An arginine juts from a helix of YafQ, the toxin of a bacterial type II toxin-antitoxin system, offering a binder both a charged tip and a long stem to lean against. Around it lie hydrophobic helical side chains and a strand near the start of the chain. Here a nanobody is mutated against that site, each round building on the current lead. The structures and the direction of every binding change are computed predictions, with no measurements to confirm them.

The target: MLEARETTTLRRDLRRVIAQGKDFELFRAVLSCLVNEEPLDPKYRDHALSHNWKGYRELHIQPDWLLIYKITGNILILARTGSHSELFG

The starting nanobody: QVQLQESGGGSVQAGGSLTLSCAASGYTTALYSAGWFRQAPGKENEGVAAISLVDGKTTYADSVKGRFTISRDNAKDTVYLRMNSLKPEDTAIYYCASGIWYTLDPSKYNYWGQGTQVTVSS

Modelled complex:
């Protein structure tokens, strides 16, 4: 089981998405799968990122609700979450 | 690594009140739920109350509903258990725990405190 860690930016991102009315239970479900190293549902379209995000992965909790994360050793780093425009715009 | 530290335990007469606190340290660890559990001598670990650290939703064991209140102060990384109308059967070591799911199932929690004794005398 991985140890999940969040950045200060991720905490801020979470507050924003909850204020937007996002269902945090969807985030918990994804996090549980990642922490337990279970196969991700294909609907999440999990994939590797490149360039400034080399070594990180991105998945879609919902079509326009992303999670950027990295697994290194036994650590799951939760880096960013939010819409495409919020994270890349 | 997260560390959880309980405080506020002690002795009280039946009908009395106590408030337990659980302080978390190790801020890099993602914690999205907290719970209070208790273990009396010779009994299994029993879920008492749990709270979502994100949206404040709660769940309680039937045996404590209306008497106990779980709450949080995210700015202080602290969770509380206010216990009113205490009964001798509430006597136990109380543990705080943290993890992803806010549930009364102790197997769903990844981090545990050392426990604090609550004793209720008749």
């Amino acid at each position: 089981m991985l140890e999940a860690r969040e950045t200060t930016t991720l905490r801020r991102d979470l507050r924003r998405v909850i204020a937007q009315g996002k269902d945090f239970e969807l985030f918990r479900a994804v996090l549980s799968c990642l922490v337990n190293e279970e196969p991700l549902d294909p609907k999440y379209r999990d994939h590797a990122l490149s360039h400034n995000w080399k070594g990180y992965r991105e998945l879609h909790i919902q079509p326009d609700w992303l999670l950027i994360y990295k697994i290194t050793g036994n650590i799951l780093i939760l880096a960013r979450t939010g819409s495409h425009s919020e994270l890349f715009g | 690594q997260v560390q959880l530290q309980e405080s506020g335990g002690g002795s009280v007469q039946a009908g009395g009140s106590l408030t337990l606190s659980c302080a978390a340290s190790g801020y890099t660890t993602a914690l999205y739920s907290a719970g209070w559990f208790r273990q009396a001598p010779g009994k299994e670990n029993e879920g008492v109350a749990a709270i979502s650290l994100v949206d404040g939703k709660t769940t309680y064991a039937d045996s404590v509903k209306g008497r106990f209140t779980i709450s949080r102060d995210n700015a202080k990384d602290t969770v509380y258990l206010r216990m009113n109308s205490l009964k001798p059967e509430d006597t136990a070591i109380y543990y705080c725990a943290s993890g992803i799911w806010y549930t009364l199932d102790p197997s769903k929690y990844n981090y545990w405190g050392q426990g604090t004794q609550v004793t209720v005398s008749s």

Numbering runs sequentially along each chain, without an antibody scheme. At the start, the nanobody's CDR1 loop follows the target's strand from Glu3 to Glu6, CDR2 reaches target Ile18 and Phe24, and CDR3 covers the helix bearing the arginine, Arg28. Mutations always refer to the nanobody.

Round one combines Thr29His and Ser33Asp in CDR1 with Ser52Arg in CDR2, and predicted affinity drops sharply. Thr29 had hydrogen-bonded to target Glu3 and Ser52 to target Arg28, which Ser33 only grazed. The variant cannot be placed reliably. Putting an arginine beside Arg28 may cause repulsion, but the three effects cannot be separated.

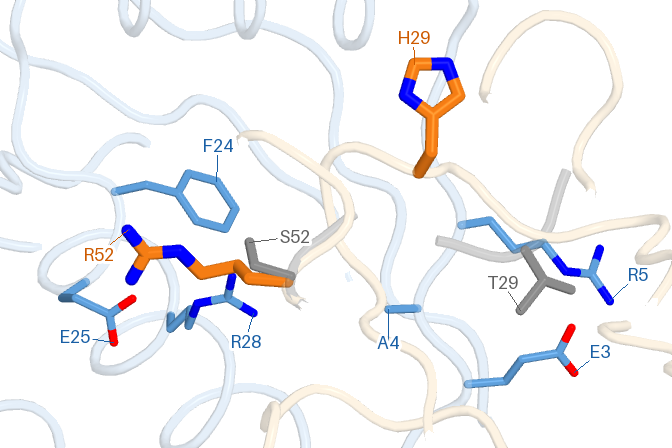
Thr29His and Ser52Arg near target Glu3 and Arg28, with the variant laid onto the earlier pose, old side chains in gray, new ones in orange and target residues in blue. Each close-up shows one of several predicted models, with close polar atoms joined by dashes; a bond that most other predictions lack is treated as absent in the text.

Ile100Ser, in CDR3, is predicted to impair binding severely. The isoleucine lay against target Arg28, Leu31, Ser32 and Val35, with a backbone hydrogen bond to Arg28. With serine, no dependable pose emerges, suggesting that this spot needs hydrophobic bulk.

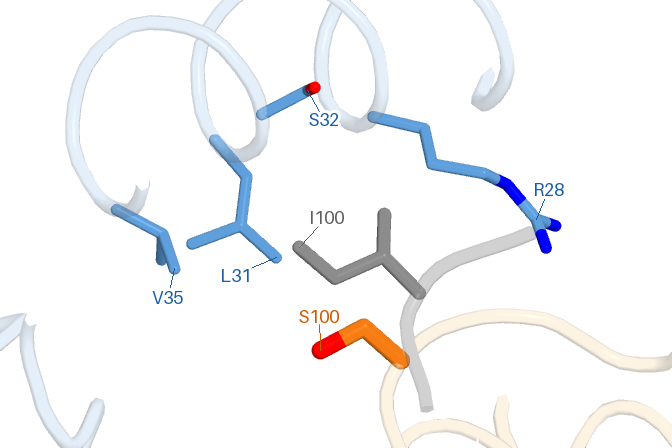
Ile100Ser beside target Arg28, Leu31, Ser32 and Val35.

Next comes Ala30Ile in CDR1, which underperforms in silico. Like alanine, isoleucine forms a backbone-to-backbone hydrogen bond with target Ala4 and touches Arg5 and Glu6, and it also reaches target Leu78. The contacts alone do not explain the decline, though a branched side chain may sit awkwardly so close to the strand.

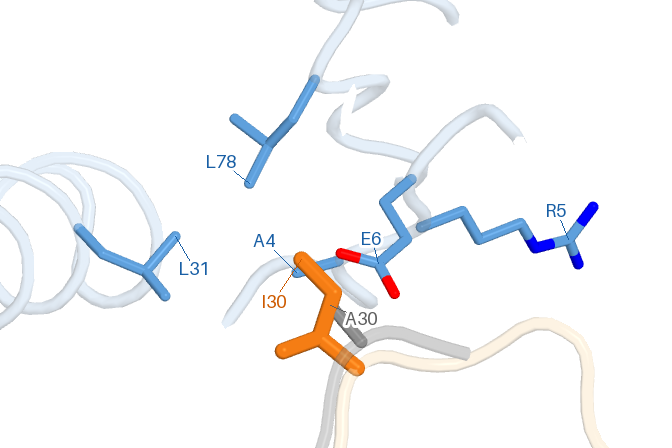
Ala30Ile beside target Ala4, Arg5, Glu6 and Leu78.

With Trp101Tyr in CDR3, predicted binding is improved, and this variant becomes the current lead. Tyrosine keeps the tryptophan's contacts with target Arg28 and Ser32 but gives up Ala29. The pose also shifts. In CDR1, Tyr27 settles against target Glu3 and Arg5, Thr29 switches its hydrogen bond from Glu3 to Glu6, Thr28 leaves Arg5, and Ala30 loses its backbone bond to Ala4. The smaller ring may let the whole nanobody seat more comfortably.

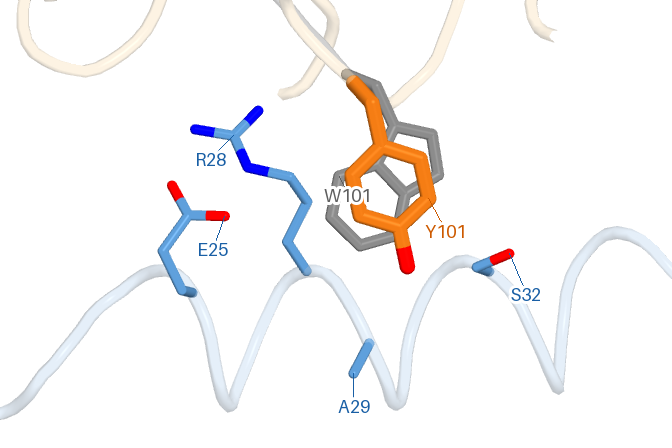
Trp101Tyr beside target Arg28, Ala29 and Ser32.

Ala30Val is expected to make a much weaker binder. In the current lead, the Ala30 backbone hydrogen-bonds to target Glu6. Valine pairs with target Ala4 instead, and the pose slips toward the starting arrangement: the nanobody's Thr29 returns to Glu3 and its Tyr27 leaves the strand. Together with the isoleucine result, this suggests that branched side chains suit position 30 poorly.

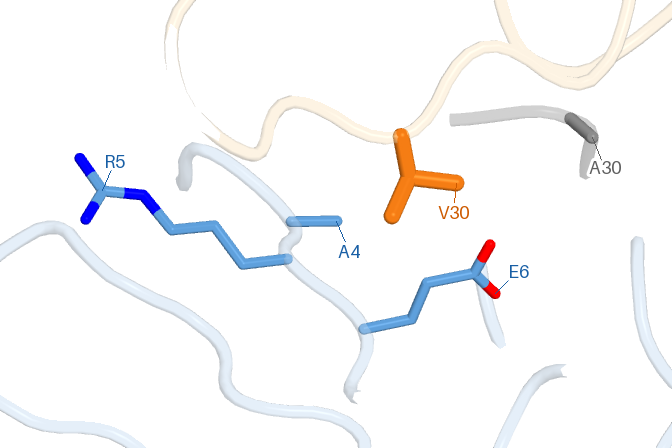
Ala30Val near target Ala4, Arg5 and Glu6, with the old binder laid onto the new pose.

Predicted affinity also decreases steeply with Tyr101Ser. Where the ring rested on target Arg28 and Ser32, serine just brushes Arg28, probably because it is too short to cover the helix. Elsewhere, the nanobody's Leu31 gains contact with target Phe27, while its Tyr27 loses Glu3.

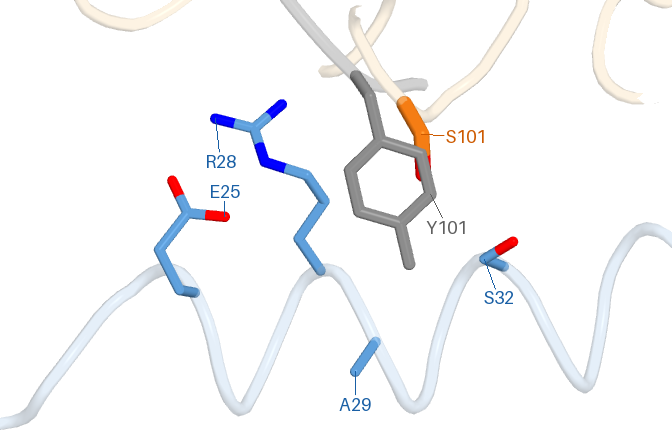
Tyr101Ser beside target Arg28 and Ser32.

Round seven tries Thr29Asn, and predicted binding is greatly reduced. Asparagine is polar too, yet it fails to keep threonine's hydrogen bond to target Glu6, only skimming that residue and Arg11. The pose moves, costing the nanobody's Tyr27 its strand contacts and Ala30 its bond to Glu6. The exact placement of threonine's hydroxyl seems to matter.

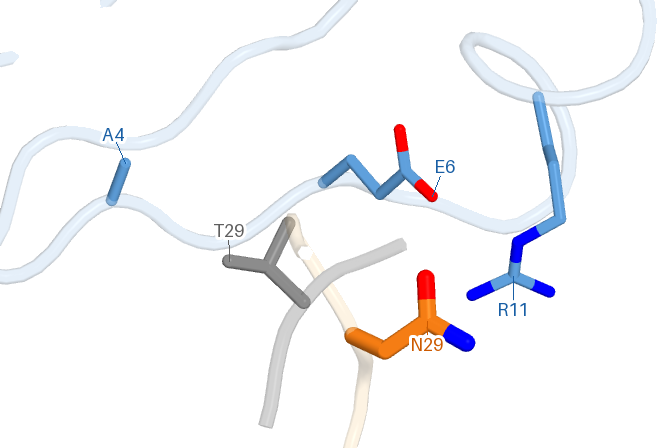
Thr29Asn near target Ala4, Glu6 and Arg11.

Tyr101Asn underperforms by a wide margin in silico. Asparagine makes a hydrogen bond to target Ser32 but gives up the ring's contact with Arg28, and the nanobody's Asp55 ends up near the like-charged target Glu25. The new bond appears to be poor compensation for the lost aromatic surface.

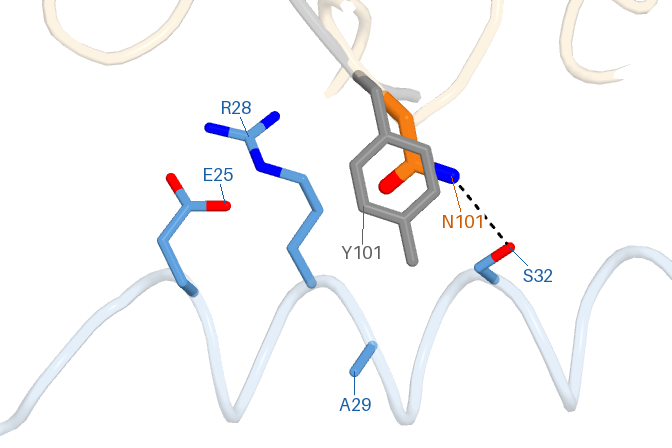
Tyr101Asn beside target Glu25, Arg28 and Ser32.

Removing the side chain altogether, with Tyr101Gly, is predicted to impair binding heavily. Nothing remains to fill the ring's place against target Arg28 and Ser32, and the complex has no trustworthy pose. Glycine may also loosen the loop.

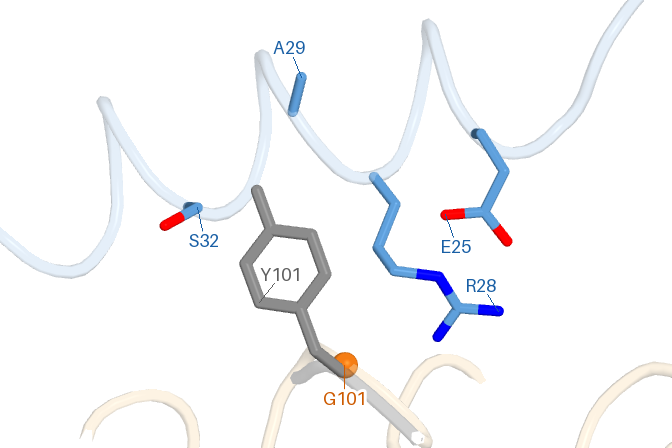
Tyr101Gly near target Arg28 and Ser32.

Back in CDR1, Thr29Ile is expected to be a weaker binder. Isoleucine keeps threonine's branching but has no hydroxyl, so it trades the hydrogen bond to target Glu6 for contact with Glu3 and Arg5. Again the pose shifts, with the nanobody's Ala30 pairing with target Ala4 and its Tyr27 leaving the strand.

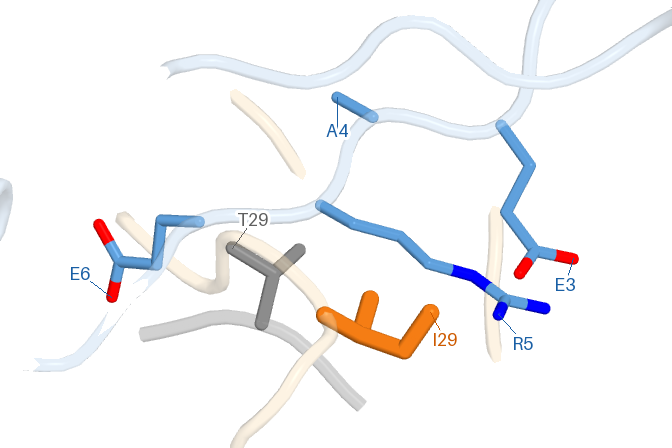
Thr29Ile along target Glu3, Ala4, Arg5 and Glu6.

Round eleven joins Thr29Ile to Leu31Ala and Tyr102Ile, and predicted affinity falls a long way. Ile29 makes only glancing contact with the strand as the pose moves. The nanobody's Leu31 had nestled against target Glu6, Leu10 and Leu31, whereas alanine holds no lasting contact. In CDR3, Ile102 still touches target Arg28, as tyrosine did. Losing the leucine plausibly adds to the cost of Thr29Ile, but it is never tested alone.

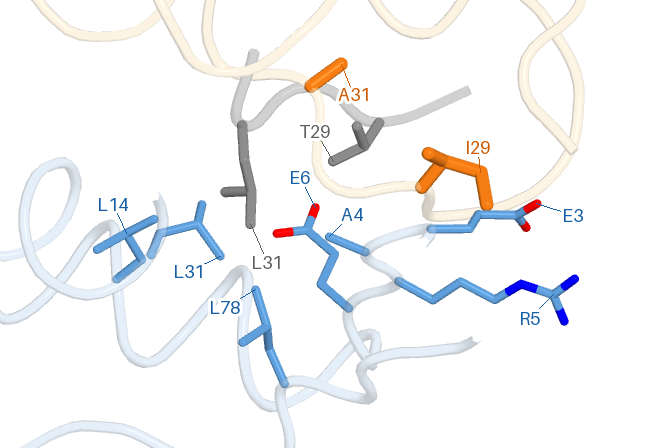
Leu31Ala and Thr29Ile near target Glu3, Glu6, Leu14 and Leu31.

Thr103Ser removes just a methyl group from CDR3, yet predicted binding is strongly reduced. Neither residue keeps steady contact with the target, so direct contacts offer no explanation. The pose does change, taking the nanobody's Tyr27 off the strand and breaking the bond from Thr29 to target Glu6. Perhaps threonine helps shape the loop.

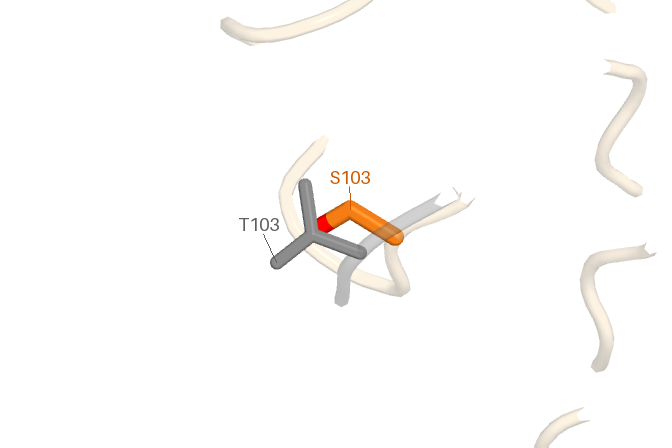
Thr103Ser, with no target residue close enough to be drawn.

The combination of Val54Leu, Tyr101Asp and Tyr111Phe substantially underperforms in silico. In CDR2, Leu54 touches target Phe24 just as valine did. In CDR3, Asp101 hardly reaches target Arg28 and Ser32, forming no salt bridge, and Phe111 loses tyrosine's contact with target Met1. The nanobody's Ser33 also drops a hydrogen bond to Arg28. The result fits the earlier losses of the ring at 101, although the other mutations may contribute.

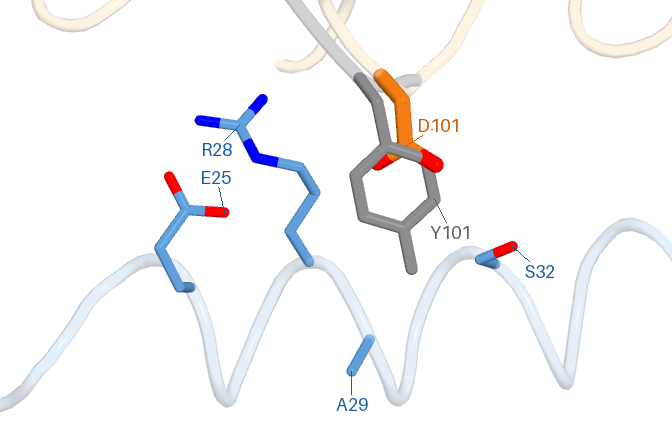
Tyr101Asp beside target Arg28 and Ser32.

Tyr27Trp, Tyr32Val and Asn110Tyr together are expected to give a far weaker binder. Beforehand, Tyr27 lay along target Glu3 and Arg5, Tyr32 lightly touched residues including target Leu31 and Val35, and Asn110 met target Met1. The variant has no reliable placement, so neither the larger rings nor the lost one can be singled out.

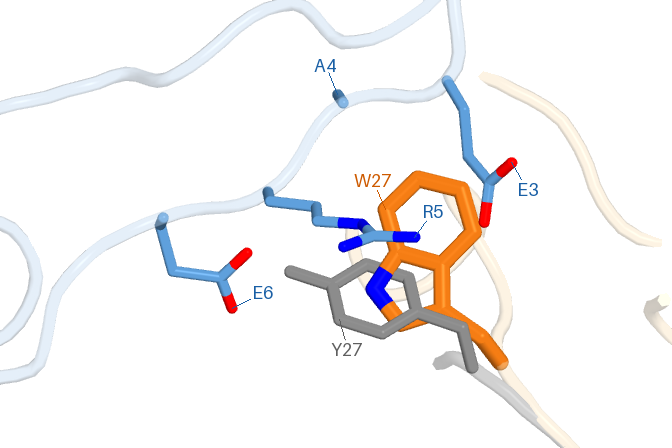
Tyr27Trp near target Glu3 and Arg5, with the variant laid onto the earlier pose.

Round fifteen brings Tyr27Phe, Val54Phe and Ile100Val, and predicted affinity increases greatly, making this the current lead. Phe27 keeps the contacts with target Glu3 and Arg5. Phe54 extends beyond target Phe24 to Leu14 and Arg15. Val100 stays against target Arg28, Leu31 and Ser32, though it loses Val35 and the backbone bond to Arg28. The nanobody's Asp55 gains a salt bridge with Arg28, and its Leu31 reaches target Phe27. Fuller coverage of the hydrophobic patch by Phe54 is an appealing explanation, but the gain belongs to the trio.

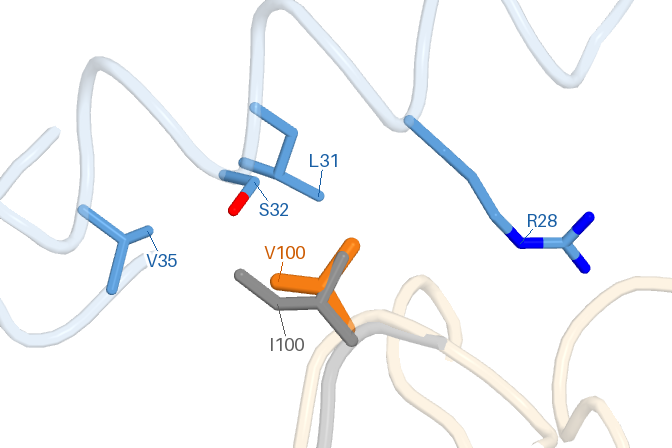
Ile100Val beside target Arg28, Leu31, Ser32 and Val35.

Tyr102Gln outperforms the current lead in silico and is kept. Glutamine only grazes target Arg28, where tyrosine made firm contact, and the salt bridge from the nanobody's Asp55 disappears. Meanwhile, the nanobody's Leu31 gains target Leu10, and Phe54 gains target Arg11. The local contacts do not explain the improvement, which may come from a closer fit on the neighboring helix.

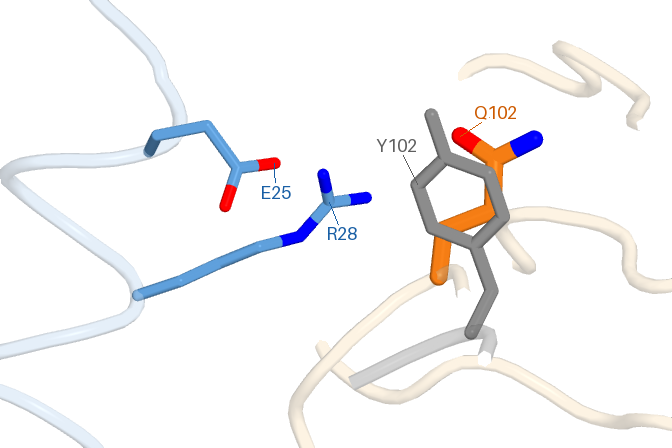
Tyr102Gln near target Glu25 and Arg28.

That variant is the best overall, carrying Tyr27Phe, Val54Phe, Ile100Val, Trp101Tyr and Tyr102Gln. Its interface is modelled with confidence, and it is expected to be a much stronger binder than the starting nanobody.

The final design: QVQLQESGGGSVQAGGSLTLSCAASGFTTALYSAGWFRQAPGKENEGVAAISLFDGKTTYADSVKGRFTISRDNAKDTVYLRMNSLKPEDTAIYYCASGVYQTLDPSKYNYWGQGTQVTVSS

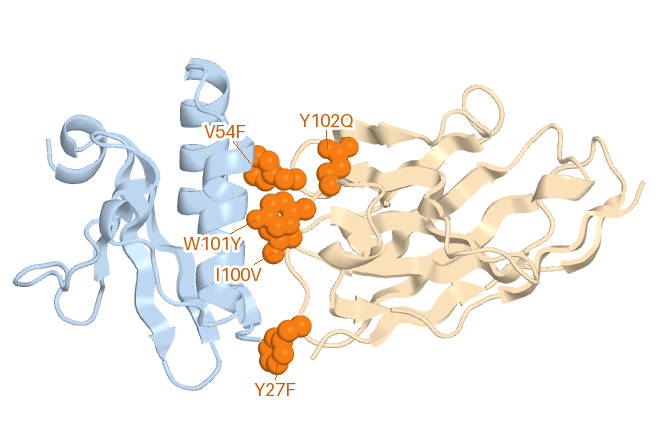
The whole final complex, with the target in pale blue, the binder in pale orange and side chains that differ from the start as orange spheres.

On the target's helices, the predictions favor hydrophobic cover. They point to an aromatic ring at nanobody position 101, preferably tyrosine, against target Arg28 and Ser32, with a branched hydrophobic residue beside it at 100. The best design also sets Phe54 across target Arg11, Leu14, Arg15, Ile18 and Phe24, and its own Leu31 against target Leu10, Phe27 and Leu31. Its Ser52 hydrogen-bonds to Arg28, and glutamine is preferred to tyrosine at 102.

Along the target's strand, the predictions favor precise fit: threonine at nanobody position 29 and alanine at 30, both hydrogen-bonded to Glu6, with a ring at 27 lying over Glu3 and Arg5. They argue against branched residues at 30, replacing Thr29, serine at 100, small side chains at 101, and assuming that a residue such as Thr103 is free to change because it lies off the interface.